# Nanobody design against a Bacillus cereus EndoU protein

The site on this EndoU domain-containing protein from Bacillus cereus poses a problem of mixed chemistry. Its strands offer valines and a tyrosine, its loops set acidic and amide side chains beside a proline and a tryptophan, and an adjoining helix carries both charges. A binder has to cover the nonpolar parts without stranding the polar groups between them. All structures and binding outcomes here are computed, and none has been measured.

Target sequence: MRRNRLIGFELEIKVLQVCEVNPENGVYRAKVKVGDQVKGAPSTFFPNDWSRTEVLKAIEEAYGNARFQAGSSNAYIGVTSNGMKIRMFLTPNRKIILAFPIYKR

Starting nanobody (VHH): EVQLVESGGGLVQAGGSLGLSCSASGLTFSTYSFGWYRQAPGKQREFVARITKDGDILYADTVKGRFTISRDNAKNTVYLQMNSLKPEDTAVYYCSSSKPFRPYYWGQGTLVTVSS

Computed backbone of the complex, before any changes:
């Protein structure tokens, strides 16, 4: 319900079951319920011990080196100094609509 | 130098209980999050449980309802109470510590064997 709802998201997200947690950086995947609907695929979250400020800092770091994903309409991937990859969706004037970490084994 | 030392592993029959401890030194305990991971022979290390510095807790689906993670900041110790143990819980259990933007620290592990 809390963390990972940083940019413009209106629906309540509930974590139902934690599927896995990356042992190197804490990024995790979990089955979720969005409003009344169970999402069909797991979602990926920033580590649960990060504050809102720390998540925003990570997004800002990745934004500074983000590269356009060929084949997408508005997706970019950047990386933090500690190696966490973050996928961002931007408006045409480069405002961040949505950002989430990429789970990597 | 950061050190995490697990203890409490052993042999237990299925359905039994076992308590693990992880003593931490060389860090400011109250500012770190802690977790338990396990690795069975021939398998990748997998998440078991995590407790943040603020007391928020996550469990792997396979252990939820059976395992309880806790911490005692005064004793610099993290605990994992394991109940209703199954043979599938057999693994080396590792304690980890974490802080945002920092690499994880790891203990050497303690072996838990659950016989049927």
């Amino acid at each position: 319900m809390r963390r990972n709802r940083l940019i413009g998201f209106e629906l309540e997200i509930k974590v139902l079951q934690v599927c896995e947690v990356n042992p190197e950086n804490g990024v995790y995947r979990a089955k979720v319920k969005v409003g009344d609907q169970v999402k069909g695929a797991p979602s990926t979250f920033f580590p649960n011990d990060w504050s809102r400020t720390e998540v925003l800092k990570a997004i800002e770091e990745a934004y500074g080196n983000a590269r356009f994903q060929a084949g997408s309409s508005n997706a970019y991937i950047g990386v933090t100094s500690n190696g966490m990859k973050i996928r961002m969706f931007l408006t045409p004037n480069r405002k961040i609509i949505l950002a989430f970490p990429i789970y990597k084994r | 130098e950061v050190q995490l030392v697990e203890s409490g592993g052993g042999l237990v029959q299925a359905g039994g209980s076992l308590g693990l401890s992880c003593s931490a030194s060389g860090l400011t305990f109250s500012t770190y999050s802690f977790g338990w991971y396990r690795q069975a022979p021939g398998k990748q290390r997998e998440f078991v449980a995590r407790i943040t510095k603020d007391g928020d807790i996550l469990y792997a689906d396979t252990v939820k309802g059976r395992f309880t993670i806790s911490r005692d900041n005064a004793k610099n110790t993290v605990y994992l109470q394991m109940n209703s143990l199954k043979p599938e819980d057999t693994a080396v259990y590792y304690c980890s510590s974490s802080k945002p933007f920092r690499p994880y620290y790891w203990g050497q592990g303690t072996l838990v064997t659950v016989s049927s």

Numbering runs sequentially along each chain, with no antibody scheme. Each step makes one or more swaps in the nanobody and is compared with the current lead, the best design up to that point.

## 1. L58M

L58M improves predicted binding. In CDR2, the leucine rests against target Y28 and N48, and methionine keeps both while also reaching target V18. Its longer, flexible, nonpolar side chain probably covers this strand surface more fully. The variant becomes the current lead.

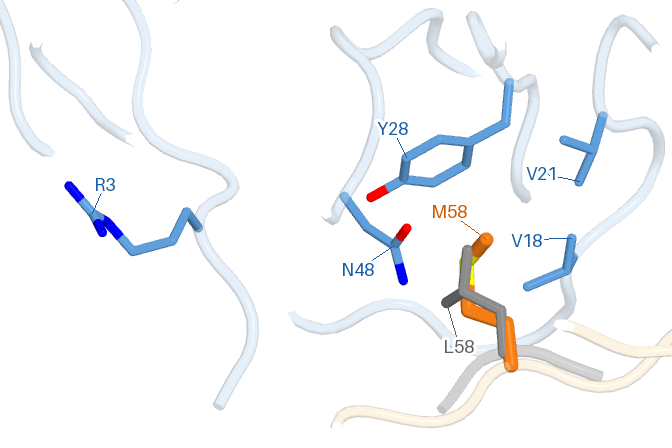
L58M near target V18, V21, Y28 and N48, with the old side chain gray, the new one orange and target residues blue. Here and below, any dashes link polar atoms that lie close in one sampled model; the text follows the consensus of the predictions, so the two can differ.

## 2. P100G/F101G

P100G/F101G brings a large predicted loss and is dropped. Both CDR3 residues lie against target W50 and E54, with the phenylalanine extending to K57 and A58 on the helix. The double glycine variant cannot be placed reliably. Lost nonpolar surface and a floppier loop are plausible causes, though the two swaps cannot be separated here.

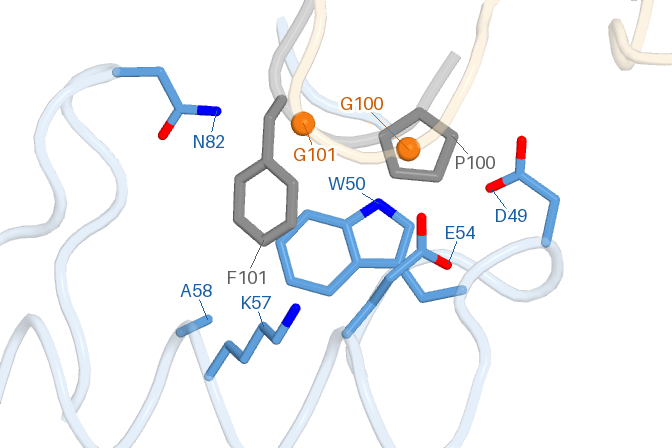
P100G/F101G beside target W50, E54, K57 and A58.

## 3. D56Y

With D56Y, predicted binding is essentially unchanged. Neither aspartate nor tyrosine at this CDR2 position holds a lasting contact with the target, which may be why trading a charge for a ring matters so little. The lead keeps D56.

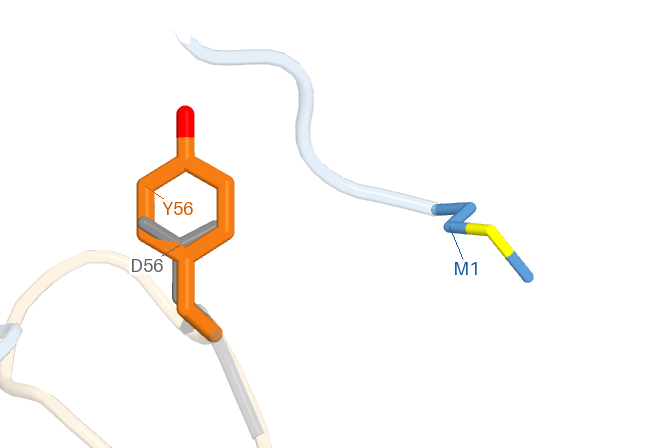
D56Y shown with target M1.

## 4. S98N/R102G

S98N/R102G outperforms the current lead in silico and replaces it. In CDR3, S98 only grazes target D49, whereas the longer asparagine hydrogen-bonds to it, as suits an amide next to a carboxylate. Position 102 has no stable contact before or after.

Elsewhere, binder Y37 gains a hydrogen bond to the backbone of target V21, and binder P100 meets target D49. Binder F101 leaves target K57, and binder Y104 leaves target P23. The asparagine's bond may help, but so may a loop resettled by glycine.

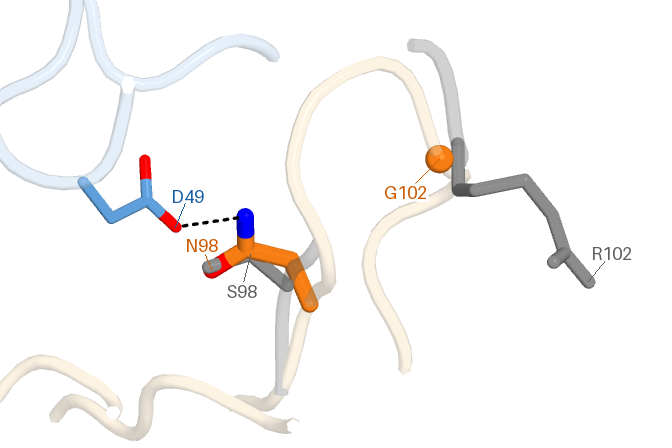
S98N/R102G shown with target D49.

## 5. S33D/R50N

S33D/R50N makes the design far less likely to bind, by the model, and is discarded. In the lead, S33 of CDR1 hydrogen-bonds to target D49, while R50 of CDR2 forms a salt bridge with D49 and a hydrogen bond to target N48. No dependable complex emerges for the variant. Removing a positive charge and adding a negative one probably leaves the target's carboxylate in hostile surroundings.

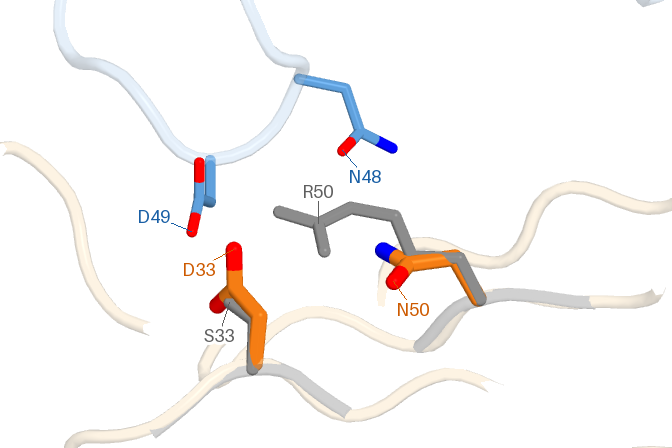
S33D/R50N laid onto the earlier design's pose, near target N48 and D49.

## 6. F101I/Y104L

Predicted binding is sharply reduced by F101I/Y104L, so the lead stands. Binder F101 covers target W50, E54 and A58. Binder Y104, also in CDR3, lies along target E24 and N25 and hydrogen-bonds to the backbone of N25 and G26. The variant's placement is uncertain. Leucine cannot make those side-chain hydrogen bonds, and isoleucine changes the shape facing the helix, so either could contribute.

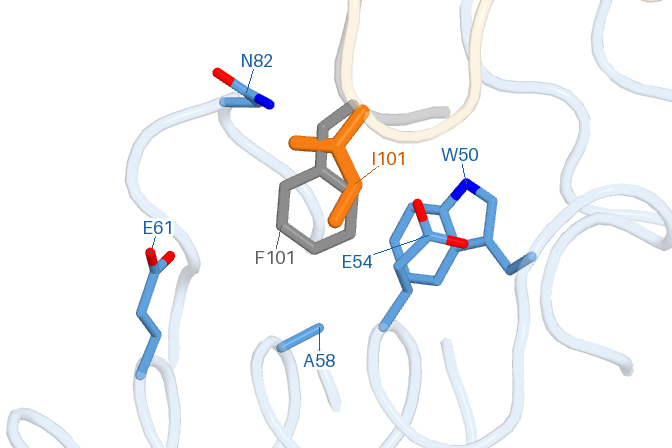
F101I near target W50, E54 and A58.

## 7. M58Q

M58Q causes a large predicted loss and is not kept. The methionine's contacts with target V18, Y28 and N48 give way to a complex that cannot be modelled with confidence. Glutamine is similar in length, which suggests that its polar amide is the trouble on this largely nonpolar patch.

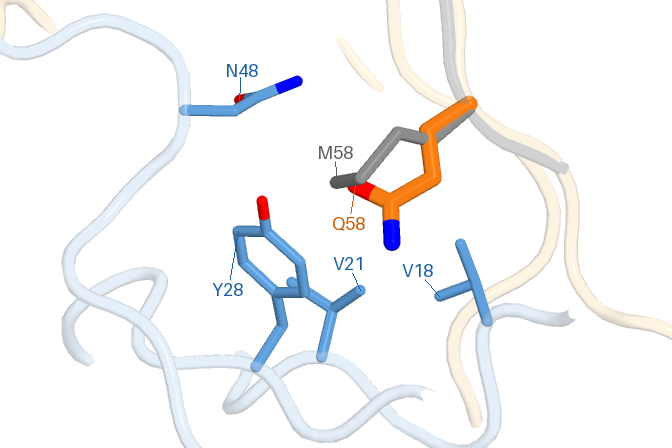
M58Q laid onto the earlier design's pose, near target V18, V21, Y28 and N48.

## 8. S33R/P100Q

S33R/P100Q underperforms badly in silico and is set aside. Binder S33 hydrogen-bonds to target D49, and binder P100 sits against target D49, W50 and E54. Afterwards there is no trustworthy binding geometry. Arginine complements aspartate in charge but may be too large here, and glutamine gives up the proline's rigidity.

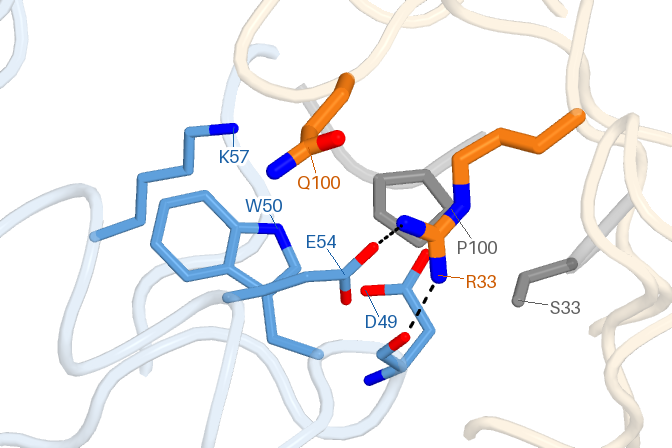
S33R/P100Q beside target D49, W50 and E54.

## 9. Y59H

Y59H leaves the modelled interface about as good as before. Tyrosine and histidine at this CDR2 position both just brush target V18, so the choice of ring appears to matter little. Y59 stays in the lead.

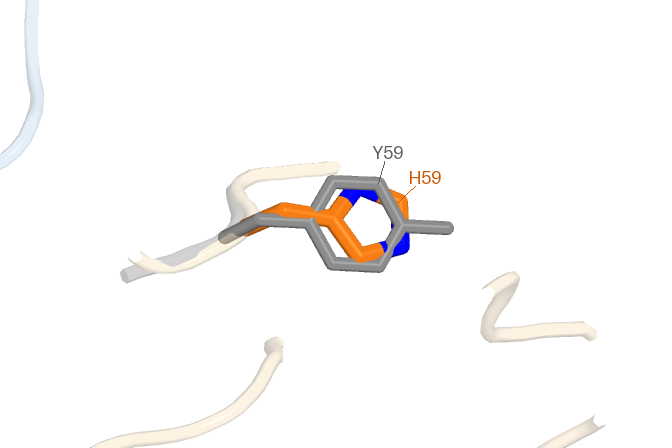
Y59H, with no target residue close enough to be drawn.

## 10. F101G

F101G gives no clear predicted gain or loss and is not adopted. The ring's contacts with target W50, E54 and A58 vanish, and binder P100 also parts from W50 and E54. In exchange, the glycine backbone hydrogen-bonds to target N82, which may compensate. The ring is thus dispensable in this lead. That casts suspicion on P100G in step 2, although positions 98 and 102 have since changed.

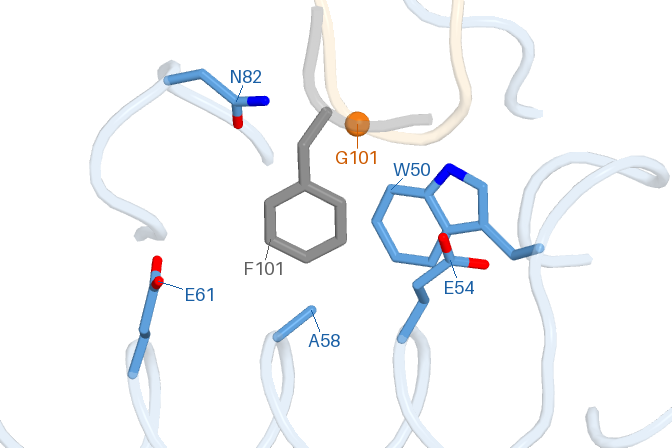
F101G near target W50, E54, A58 and N82.

## 11. M58Y/N98K

The modelled interface deteriorates severely with M58Y/N98K, and the lead is retained. Binder M58 spans target V18, Y28 and N48, and binder N98 hydrogen-bonds to target D49, but the variant finds no convincing position. A rigid tyrosine may not fit the methionine's space, or lysine may be too long for its site despite a favorable charge.

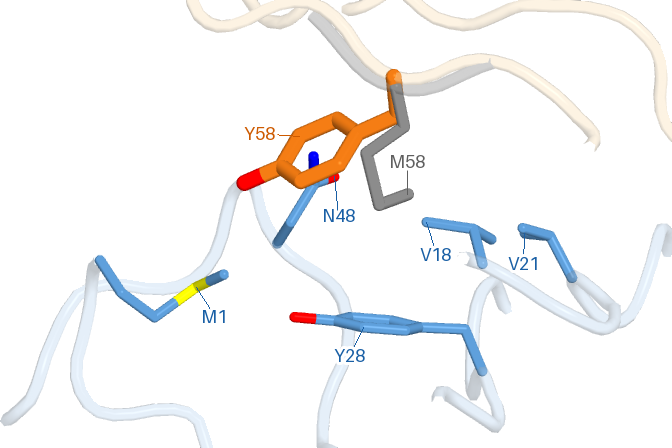
M58Y laid onto the earlier design's pose, near target V18, V21, Y28 and N48.

## 12. S33G/F101N

S33G/F101N reduces predicted binding and is not carried forward. Glycine loses the serine's hold on target D49. Asparagine at 101 still touches target W50 and hydrogen-bonds to target N82, but gives up E54 and A58. Binder Y37 also loses its bond to the target V21 backbone, and binder P100 leaves W50. Since step 10 tolerates losing the ring, the missing serine hydroxyl is a reasonable, unproven suspect.

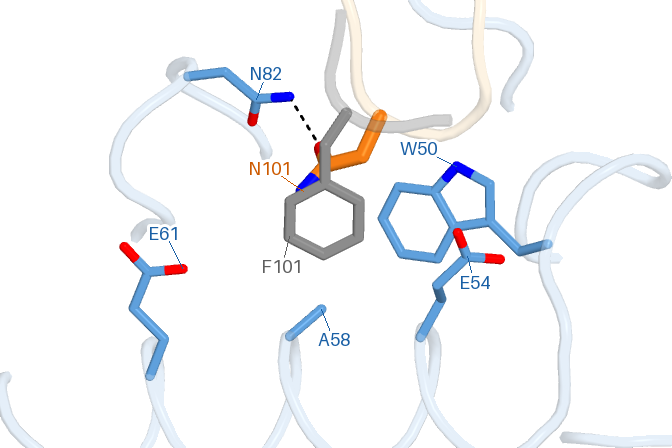
F101N near target W50, E54, A58 and N82.

## 13. S33Y/F101V

By the model, S33Y/F101V is much less likely to bind, and it is rejected. The swaps replace the serine bonded to target D49 and the ring over target W50, E54 and A58, leaving no reliable docking. Tyrosine retains a hydroxyl but holds it much farther out and could crowd D49. Valine's branching next to the backbone might also strain CDR3.

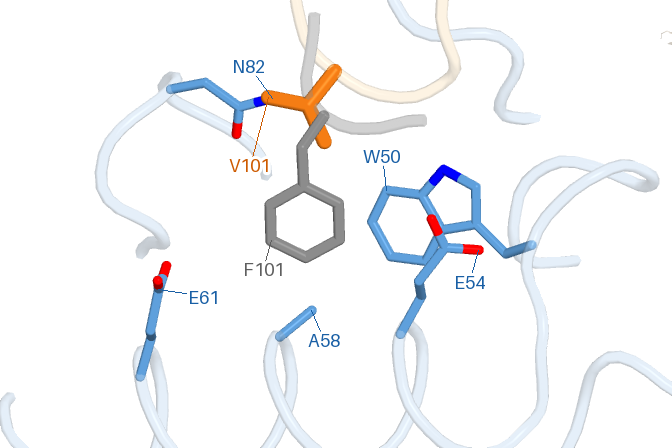
F101V near target W50, E54 and A58.

## 14. Y59K/F101L

Y59K/F101L performs about level with the current lead in silico and does not displace it. Lysine, like the tyrosine, only skims target V18. Leucine keeps target W50 and E54, trades A58 for K57 and adds a backbone hydrogen bond to N82, while binder P100 loses W50. These exchanges seem to balance out.

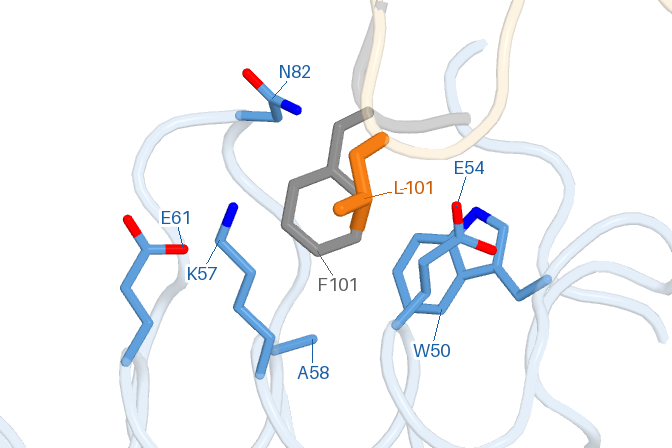
F101L near target W50, E54, K57 and N82.

## 15. Y104I

Y104I produces a steep predicted loss, so the lead keeps its tyrosine. The ring's contact with target E24 and N25 and its hydrogen bonds to the N25 and G26 backbone shrink to a glancing touch on P23 and E24. New contacts, from binder K53 to the target D49 backbone and from binder F101 to target K57, do not make up for it. A branched hydrocarbon appears poorly matched to this polar loop, which may also bear on step 6.

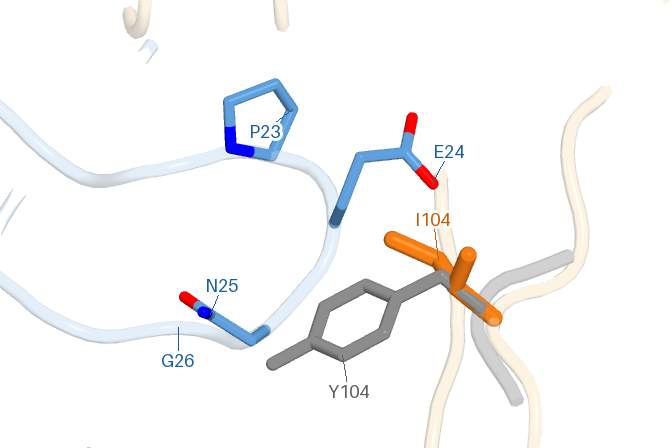
Y104I beside target P23, E24, N25 and G26.

## 16. M58V

Under M58V, predicted binding is greatly reduced, and the swap is dropped. The nanobody takes a different pose, in which valine touches target S51 instead of V18, Y28 and N48. Valine is probably too short to span the patch that leucine and methionine reach, so being nonpolar seems insufficient.

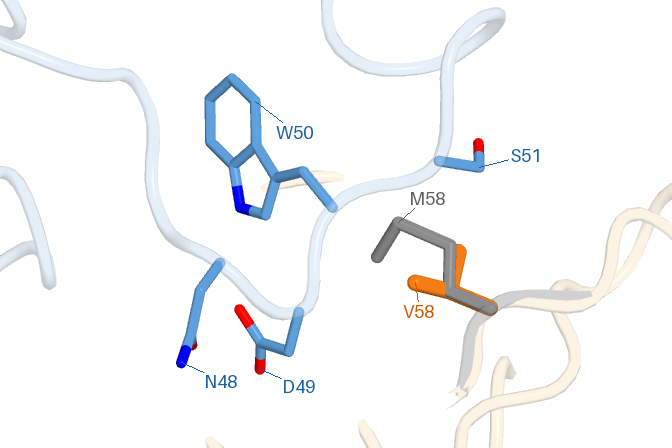
M58V near target N48, D49, W50 and S51, with the old binder laid onto the new pose.

## 17. Y59F/N98D

Y59F/N98D falls far behind the current lead in silico and is discarded. Position 59 stays in marginal contact with target V18, but aspartate at 98 replaces the hydrogen bond to target D49 with a nearby like charge. Binder Y37 loses its bond to the target V21 backbone, while binder K53 gains one to the D49 backbone and binder F101 reaches target K57. Given the tolerance of position 59 so far, repulsion is the likelier cause.

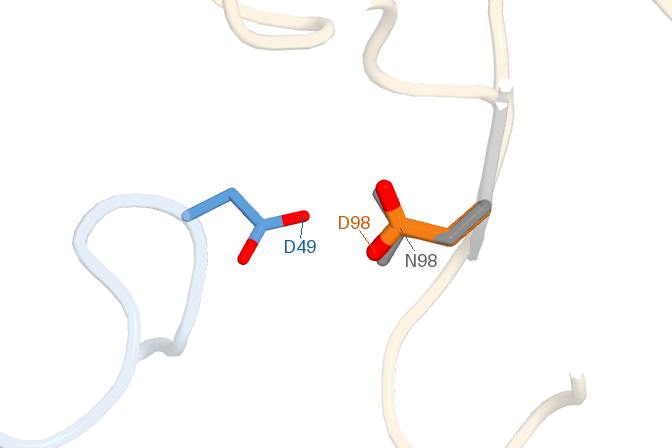
N98D beside target D49.

## 18. N98R/F101S

N98R/F101S makes the modelled interface deteriorate drastically, and the lead holds. The variant replaces the amide bonded to target D49 and the ring against target W50, E54 and A58, and it has no credible bound arrangement. As in step 11, a long cation at 98 may fit poorly, though the serine's share is unknown.

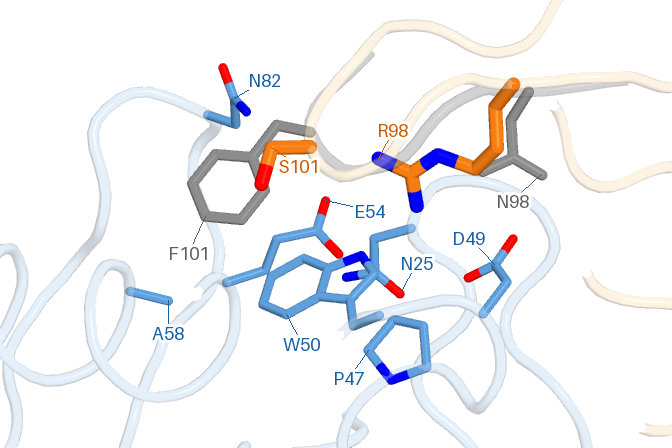
N98R/F101S near target D49, W50, E54 and A58.

## 19. F101Y/Y104S

F101Y/Y104S yields a predicted gain and becomes the current lead. Tyrosine at 101 keeps target W50 and moves from E54 and A58 to E61 and N82, polar neighbors that may suit its hydroxyl. Serine at 104 touches only target E24, without the former backbone hydrogen bonds. Binder N98 gives up its bond to target D49 and also settles against E24.

The contacts do not fully explain the gain, and neither swap is tested alone. They do show that, in this combination, the model needs no ring at 104.

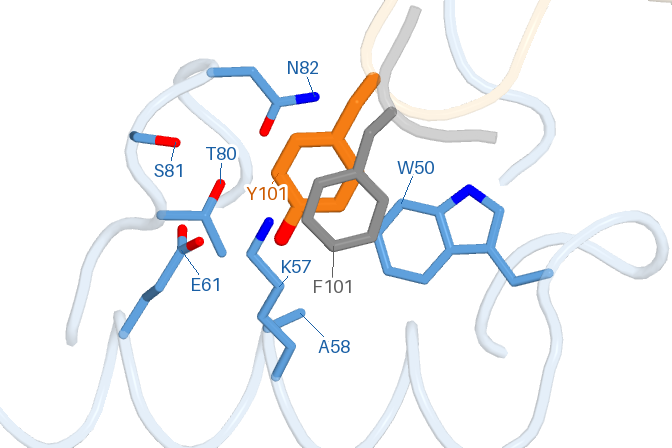
F101Y near target W50, E61 and N82.

## What this target wants from a binder

The best design carries L58M/S98N/F101Y/R102G/Y104S. Its modelled interface is confident, and its predicted binding is greatly improved over the start.

Final sequence: EVQLVESGGGLVQAGGSLGLSCSASGLTFSTYSFGWYRQAPGKQREFVARITKDGDIMYADTVKGRFTISRDNAKNTVYLQMNSLKPEDTAVYYCSSNKPYGPSYWGQGTLVTVSS

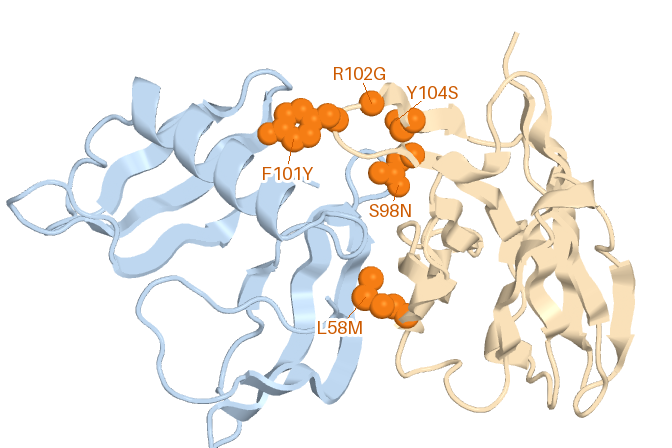
The final complex, with the target pale blue, the binder pale orange and side chains that differ from the start as orange spheres.

The predictions favor a long, flexible, nonpolar side chain at binder position 58, where methionine covers target V18, V21, Y28 and N48. Polar glutamine and short valine should be avoided there. The framework extends this surface, with binder F47 on target V18 and V21, binder Y37 on V21 and P23, and binder W106 on P23, though these are never varied.

Around target N48 and D49, the favored arrangement is a small hydrogen-bond donor at binder 33 and a salt-bridging arginine at 50, supported by T52. Binder 98 does best as a compact, neutral amide. Every variant that adds an acid or a long cation at 33 or 98 has a large predicted loss, although each includes a second swap.

In CDR3, the predictions favor keeping P100 against target D49 and W50. Position 101 accepts glycine or leucine as well as a ring, and does best as tyrosine paired with serine at 104. Position 104 faces a polar target loop, where tyrosine and serine appear in leads and branched hydrocarbons are best avoided. Binder positions 56 and 59 lie at the margin and offer no predicted gain from the residues tried.